The starting design is an antibody Fv set against a largely helical face of a DUF2620 domain-containing protein from Lactobacillaceae.

Target sequence: MTRIVIGGQMGKDELRQSLEKLTAGKDVEISVKSDLDAAMAVKDNKADFYIGACETGAGGALAMATALLGSSKTLTVASPSKVLSEADIKEGIDNGKIAFGFTINTKDTILPILAKYLTK

Starting design: VH: EVQLVQSGAEVKKPGASVKVSCKASGYTFTSEFMHWVRQAPGQGLEWIGGIIPDYGYAFYRRKFQGRVTMTADTSTSTVYMELSSLRSEDTAVYYCARNPILEGPSRFYWGQGTLVTVSS VL: DVQVTQSPSSLSASVGDRVTITCRSSQSLSDSNSARGISWYLHKPGKAPQLLIYEASTRASGVPDRFSGSGSGTDFTLTISSLQPEDFATYYCQQWEGASATFGQGTKVEIK

Backbone model:
């Protein structure tokens, strides 16, 4: 079972609903928490992956996760200036990234990619 | 600019405990880490642990787990570090340091330090 | 825990010299996000440590441009391009990773 926790600054219910649709029929548990509680859930091995969104500057989506999990475990997937390719996102996941942050306006592009590679 | 004001020097006997305070002058805690770092005579800097005051969550270096407790009083903008079962090798200058979470994990802003002397 | 090793432990230098201090992490981290947890501090006896460089290469506010940082993965460098009298101090690298900070053992820069 893949356990995904949604944190970040905004759009949490919208992200949950979209991710639930994208993972329908898969063995996935989705939860919504504050950014601290979401990062702690991953740190304590009570969730496998963190997903969070912010309005501007993807650093806000990942600030708590970066502090608690380490910079090496986080991936800024989309910011106002750059959106990573599907190949870059897959490479990050393959290299051990477990926390993903993006600007909320990119959710329809990013969530399908994350659902594809974080779940089976 | 936030100033960190630490409590005064302490002299303790082996086996005692010490509680050092750190007040953030003119400031109400927000999403930030408050860290404790020490320097023993002739030695380098050694991180002890930290606390997120507005959440009350503390985390400690493994070496100090079980001997250290960090707490916060958000109403006075003060954090505390208590170190128990003191030994002579705990003689050090103890620093608190502020790390605003949104600035990333590598930016510490330091207090002036508190000398703790442990002698028989 | 992550171990961080500085080199050299001490050095003697004159005003105007170029100084290079290295910092190596025991964790093999090969992407650019690992640099976000890397900082350098200047420390003089009786003073609070002073932040010089954060995110491996970004100078803190008010830090002169003779200080520069570089590196990635496990290897990081602080360079002082032309040593000034106020730069005689002990320098520490710090790595933040996984809710843990680790300092190098320090590099004492002494006047020759």
């Amino acid at each position: 079972m893949t356990r995904i926790v949604i944190g970040g600054q905004m759009g949490k219910d919208e992200l949950r609903q979209s991710l639930e649709k994208l993972t329908a029929g898969k063995d996935v548990e989705i939860s919504v928490k504050s950014d601290l509680d979401a990062a702690m859930a991953v740190k304590d091995n009570k969730a496998d992956f963190y997903i969070g969104a912010c309005e501007t500057g993807a650093g806000g989506a990942l600030a708590m996760a970066t502090a608690l999990l380490g910079s090496s475990k986080t991936l800024t997937v989309a910011s106002p200036s750059k959106v990573l390719s599907e190949a870059d996102i897959k490479e990050g996941i393959d290299n051990g990234k477990i926390a993903f942050g993006f600007t909320i306006n990119t959710k329809d592009t990013i969530l399908p990619i994350l659902a594809k590679y974080l779940t089976k | 600019e936030v100033q960190l004001v630490q409590s005064g020097a302490e002299v303790k006997k082996p086996g005692a405990s010490v509680k050092v305070s750190c007040k953030a002058s003119g400031y109400t805690f927000t999403s930030e880490f408050m860290h404790w770092v020490r320097q023993a005579p002739g030695q380098g800097l050694e991180w002890i642990g930290g606390i997120i005051p507005d959440y009350g969550y503390a985390f400690y270096r493994r070496k100090f787990q079980g001997r250290v407790t960090m707490t916060a009083d958000t109403s006075t903008s003060t954090v505390y570090m208590e170190l128990s079962s003191l030994r002579s090798e705990d003689t050090a200058v103890y620093y608190c340091a502020r790390n605003p979470i949104l600035e990333g994990p590598s930016r510490f802003y330091w207090g002036q330090g508190t000398l703790v002397t442990v002698s028989s | 825990d992550v171990q961080v090793t500085q080199s050299p432990s001490s050095l003697s230098a004159s005003v105007g010299d170029r100084v290079t201090i290295t910092c190596r992490s025991s964790q093999s981290l090969s992407d650019s996000n690992s640099a976000r947890g890397i900082s350098w501090y200047l420390h003089k006896p009786g003073k609070a440590p002073q932040l010089l460089i954060y995110e491996a290469s970004t100078r803190a506010s008010g830090v002169p441009d003779r200080f520069s940082g570089s590196g990635s993965g496990t290897d990081f460098t602080l360079t002082i391009s032309s040593l000034q009298p106020e730069d005689f101090a002990t320098y520490y690298c710090q790595q933040w990773e996984g809710a843990s900070a680790t300092f190098g053992q320090g590099t004492k820069v002494e006047i020759k």

Binder residues are marked HC (heavy chain) or LC (light chain) and numbered sequentially along each chain; unmarked residues belong to the target. All structures and effects described here are computed predictions, plausible but untested by experiment.

The heavy chain covers mostly nonpolar ground. HC F33 rests on A67 and L68, HC Y55 on L36, HC Y57 on M40, HC I101 on A63 and M64, and HC P105 on T66. LC W96 and LC A99 both hydrogen-bond to the backbone of A67 and lie against A67 and L68, respectively. LC E97 meets G70 and hydrogen-bonds to S72, LC N33 meets S71 and bonds to the T74 backbone, and LC D31 forms a salt bridge with K97. Each candidate is made from, and compared with, the working design, meaning the best so far.

A to M at LC position 99 is predicted to weaken binding. The alanine sits against L68 with its backbone bonded to A67. A long, flexible methionine may disturb that arrangement, but the model cannot place this candidate reliably.

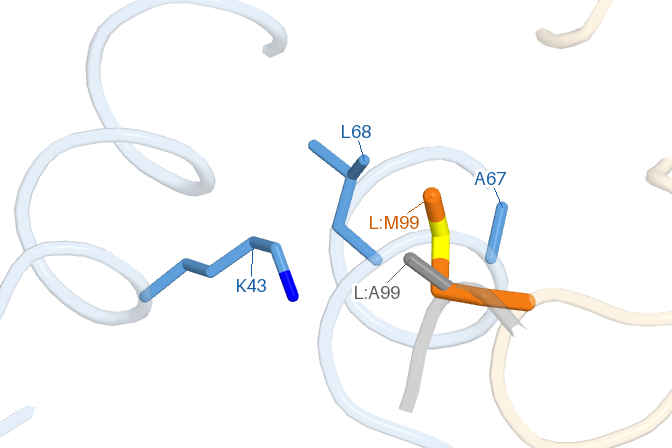
A to M at LC position 99 near K43, A67 and L68, with the old side chain gray, the new one orange and target residues blue. Only one of the repeated predictions is pictured each time, with dashes for its possible hydrogen bonds; some don't hold up in repeat predictions, and the text doesn't count them.

With G to I at LC position 98, computed binding goes down. The glycine only grazes K43, L68, L69 and G70, and the new pose is uncertain. A branched side chain may crowd this loop or restrict its backbone.

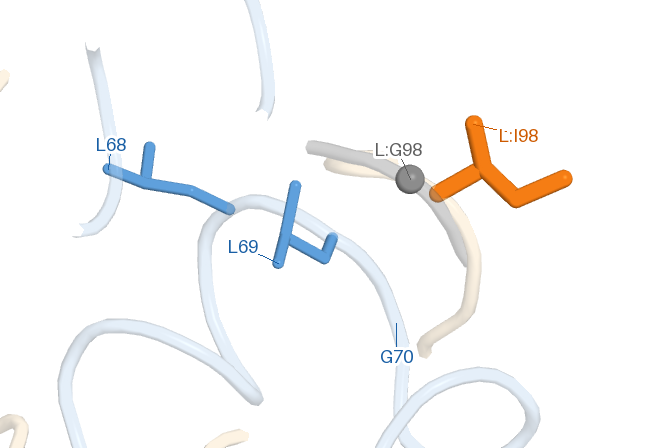
G to I at LC position 98, with L68, L69 and G70.

R to H at LC position 36, together with G to L at LC position 98, is strongly disfavored by the calculation. The arginine has only marginal contact with T66 and S71. Losing the glycine is again a plausible cost, though with paired substitutions and no dependable pose, the cause stays open.

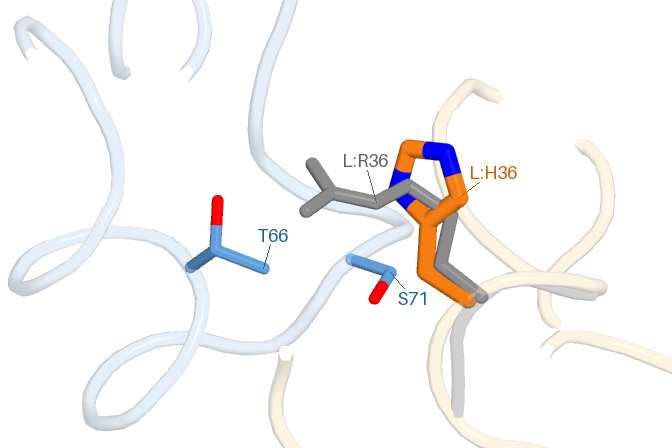
R to H at LC position 36, overlaid on the earlier design's pose beside T66 and S71.

N to Y at LC position 33 lowers computed binding. The compact amide fits beside S71 and bonds to the T74 backbone, a geometry that a large ring probably cannot reproduce. Where the tyrosine would settle is unclear.

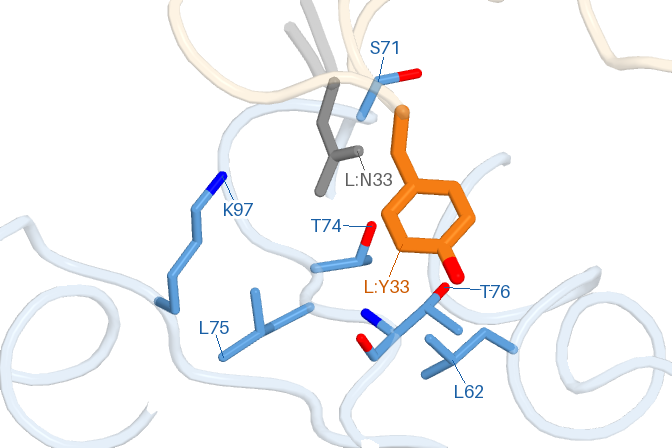
N to Y at LC position 33, overlaid on the earlier design's pose near L62, S71, T74 and T76.

Combining I to R at HC position 52 with Y to L at HC position 57 is predicted to weaken binding greatly. The isoleucine lies at the fringe of L36, M64 and L68, and the tyrosine covers M40. A charge beside that hydrophobic patch could be costly, as could losing the ring; no trustworthy pose emerges to distinguish them.

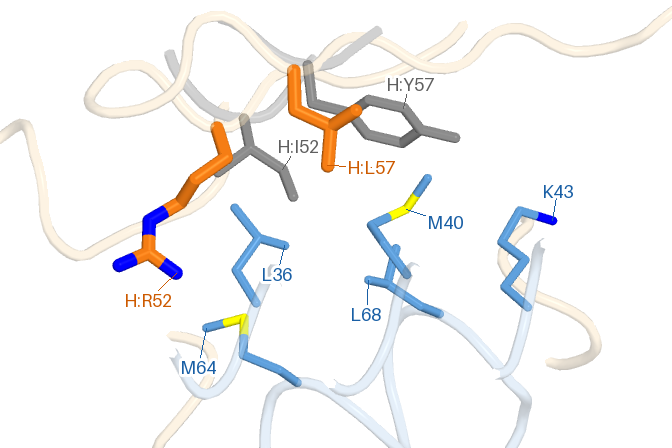
I to R at HC position 52 and Y to L at HC position 57, with L36, M40, M64 and L68.

Computed binding falls sharply with Y to A at HC position 55. The candidate's placement is unresolved, but a methyl group is unlikely to replace the ring's packing against L36.

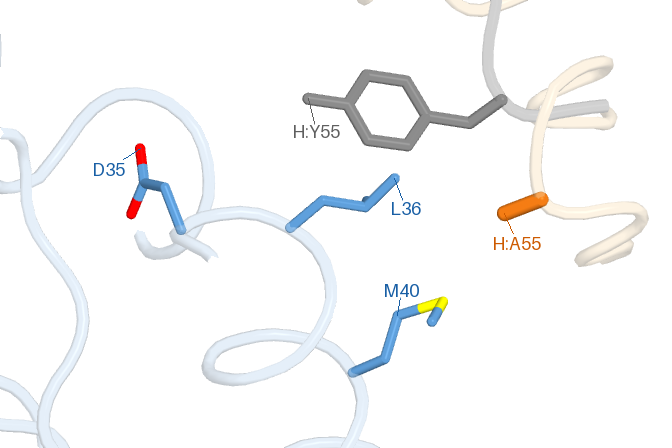
Y to A at HC position 55, with D35, L36 and M40.

F to Y at HC position 33, paired with L to V at HC position 102, is heavily disfavored by the calculation. The phenylalanine lies on A67 and L68, while the leucine just brushes G60 and A63. Burying a hydroxyl or shortening the leucine might each hurt, but the model offers no firm pose to judge by.

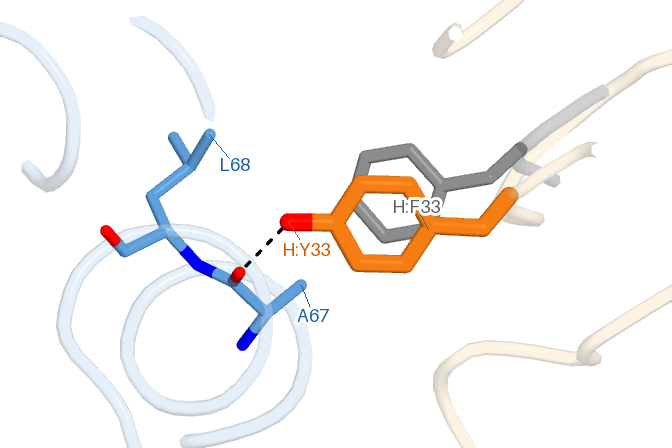
F to Y at HC position 33, with A67 and L68.

D to R at LC position 31 is predicted to weaken binding. The aspartate pairs with K97, so reversing its charge plausibly turns attraction into repulsion, although the arginine's position is uncertain. The starting sequence is still the working design.

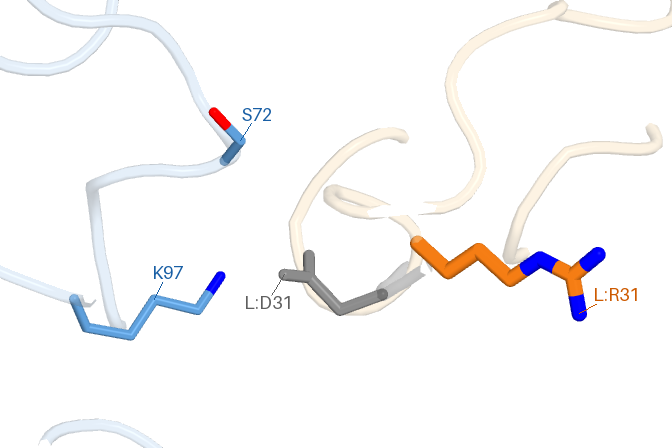
D to R at LC position 31, with S72 and K97.

P to L at HC position 105 is predicted to strengthen binding and is carried forward. Proline rests on T66, whereas leucine spans T66 and A67, probably covering the helix more fully with nonpolar surface. Elsewhere, HC F33 gains contact with M64, and the hydrogen bond from LC E97 moves from S72 to S71.

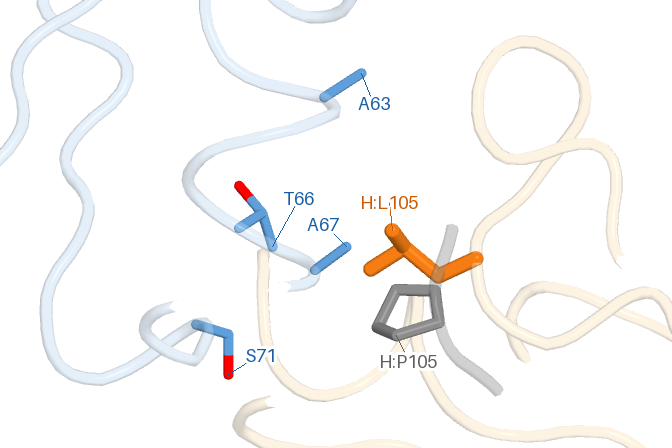
P to L at HC position 105, with A63, T66, A67 and S71.

With F to M at HC position 33, computed binding goes down. The ring now spans M64, A67 and L68, and methionine keeps only A67. This patch seems to need a broad, flat side chain as well as a hydrophobic one.

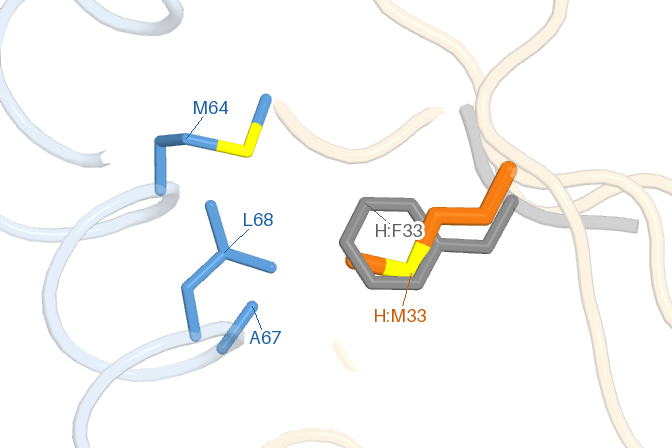
F to M at HC position 33, with M64, A67 and L68.

The calculation disfavors Y to F at HC position 55. Both rings lie against L36 and M40, so these contacts do not explain the loss. The side chains differ only by the hydroxyl, which suggests that it has a useful polar role.

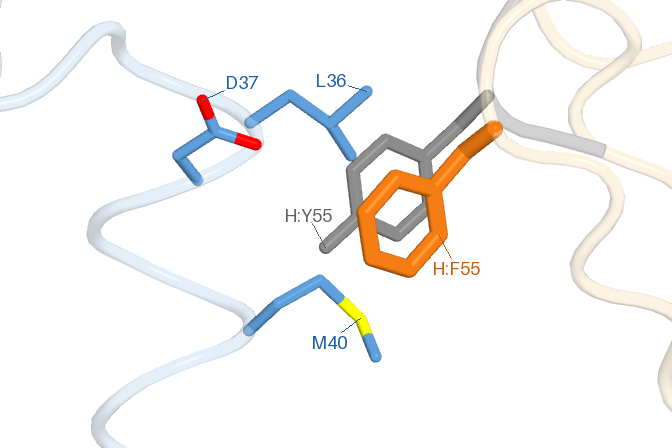
Y to F at HC position 55, with L36, D37 and M40.

A to L at LC position 99 raises computed binding and joins the working design. Leucine preserves the backbone bond to A67 and the contact with L68. Meanwhile, HC L102 gains contact with D35 and HC Y57 leaves M40. Leucine may fill the space by L68 better than alanine, with less flexibility than methionine, although methionine was tried before HC L105 was present.

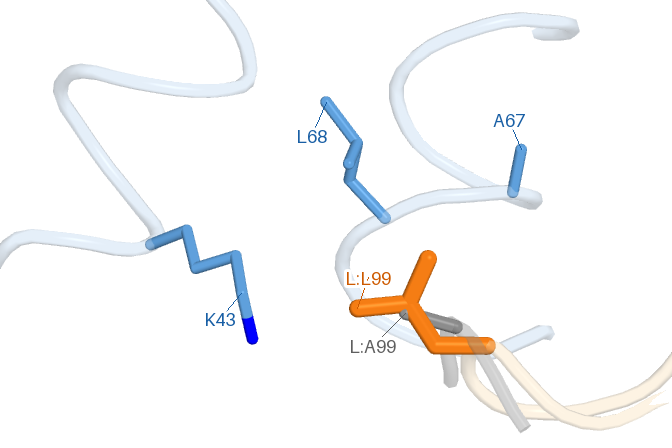
A to L at LC position 99, with K43, A67 and L68.

I to L at HC position 101 produces a large drop in computed binding. Isoleucine fits against A63, M64 and A67. Its isomer loses A63, and neighboring HC L102 loses D35. Since size and hydrophobicity hardly change, the position of the branch appears to matter.

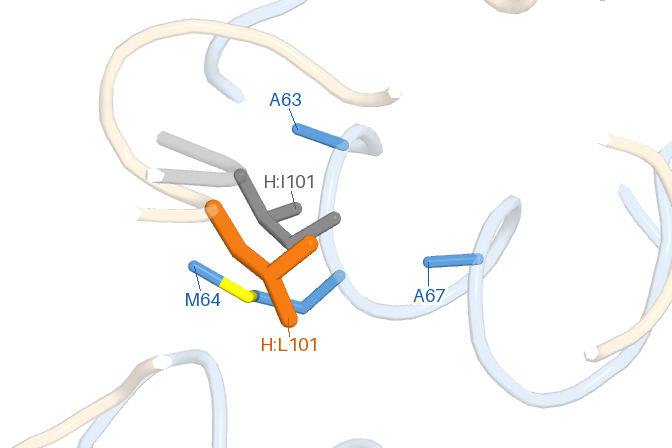
I to L at HC position 101, with A63, M64 and A67.

Y to K at HC position 57, with W to F at LC position 96, is favored by the calculation, and both substitutions are kept. Where the tyrosine leans on K43, lysine lies along M40 and forms a salt bridge with D44, using both its aliphatic stem and its charged tip. The smaller LC ring stays on A67. LC G98 gains backbone hydrogen bonds to the backbones of T66 and A67, and LC E97 settles against S71, while the bridge from LC D31 to K97 is lost. Neither substitution can be credited alone.

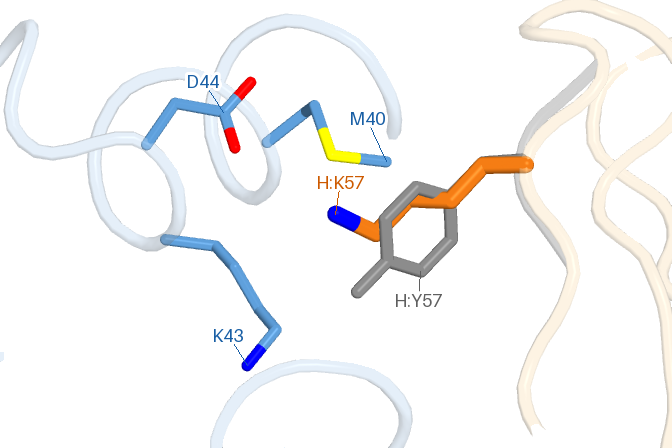
Y to K at HC position 57, with M40, K43 and D44.

R to Q at LC position 36 leaves computed binding essentially unchanged, so the arginine stays. It rests on G59, which glutamine scarcely reaches, suggesting that neither this contact nor the charge contributes much.

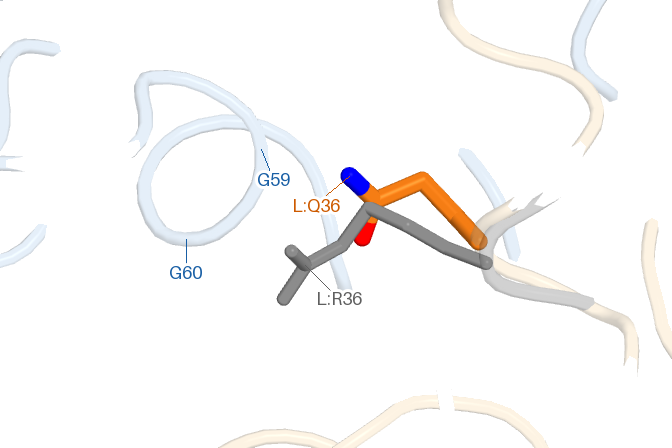
R to Q at LC position 36, with G59 and G60.

L to N at HC position 102, with L to F at HC position 105, is predicted to weaken binding. Asparagine gives up the leucine's contacts with D35 and M64 and finds no stable partner. Phenylalanine adds A63 to T66 and A67, and LC R36 gains a hydrogen bond to the G59 backbone. The lost packing may outweigh these additions, or the ring may itself fit less well.

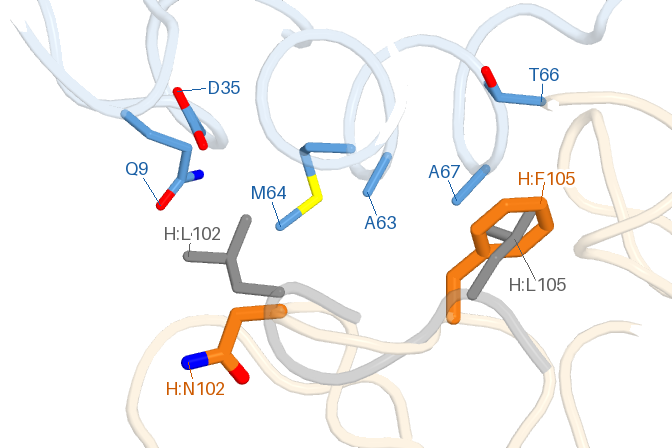
L to N at HC position 102 and L to F at HC position 105, with D35, A63, M64, T66 and A67.

The best design overall carries Y to K at HC position 57, P to L at HC position 105, W to F at LC position 96 and A to L at LC position 99. Its predicted binding is far stronger than that of the start, and its interface is modelled with confidence.

Final design: VH: EVQLVQSGAEVKKPGASVKVSCKASGYTFTSEFMHWVRQAPGQGLEWIGGIIPDYGKAFYRRKFQGRVTMTADTSTSTVYMELSSLRSEDTAVYYCARNPILEGLSRFYWGQGTLVTVSS VL: DVQVTQSPSSLSASVGDRVTITCRSSQSLSDSNSARGISWYLHKPGKAPQLLIYEASTRASGVPDRFSGSGSGTDFTLTISSLQPEDFATYYCQQFEGLSATFGQGTKVEIK

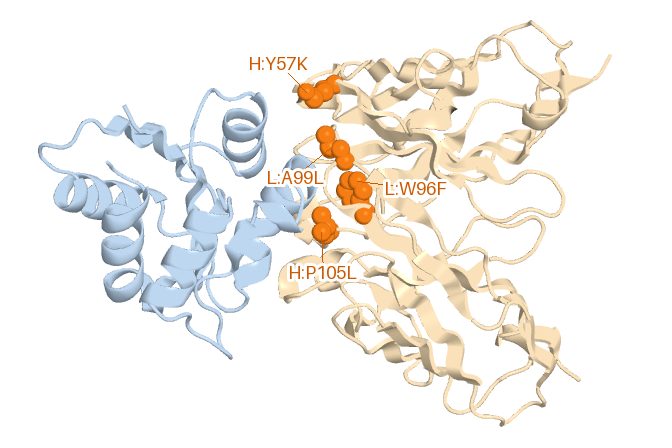
The whole final complex, with the target pale blue, the binder pale orange and side chains that differ from the start as orange spheres.

The predictions favor closely fitted hydrophobic side chains over A63, M64, T66, A67 and L68: phenylalanine at HC 33, isoleucine at HC 101, and leucine at HC 105, LC 99 and possibly HC 102. On the helix bearing L36 and M40, they favor tyrosine at HC 55, whose hydrogen bond to D37 in the final model may explain its advantage over phenylalanine. Lysine at HC 57, reaching D44, is favored in combination with phenylalanine at LC 96. The light chain's hydrogen bonds appear best served by glycine at LC 98, close to the target backbone, and asparagine at LC 33, which ends up bonded to T74 and T76.

The calculations argue against bulk at LC 98 or LC 33, a positive charge facing K97, removing the ring at HC 33 or HC 55, and moving the branch at HC 101. Charged or polar groups at HC 33, HC 52 and HC 102 also look best avoided, though that evidence comes only from paired substitutions.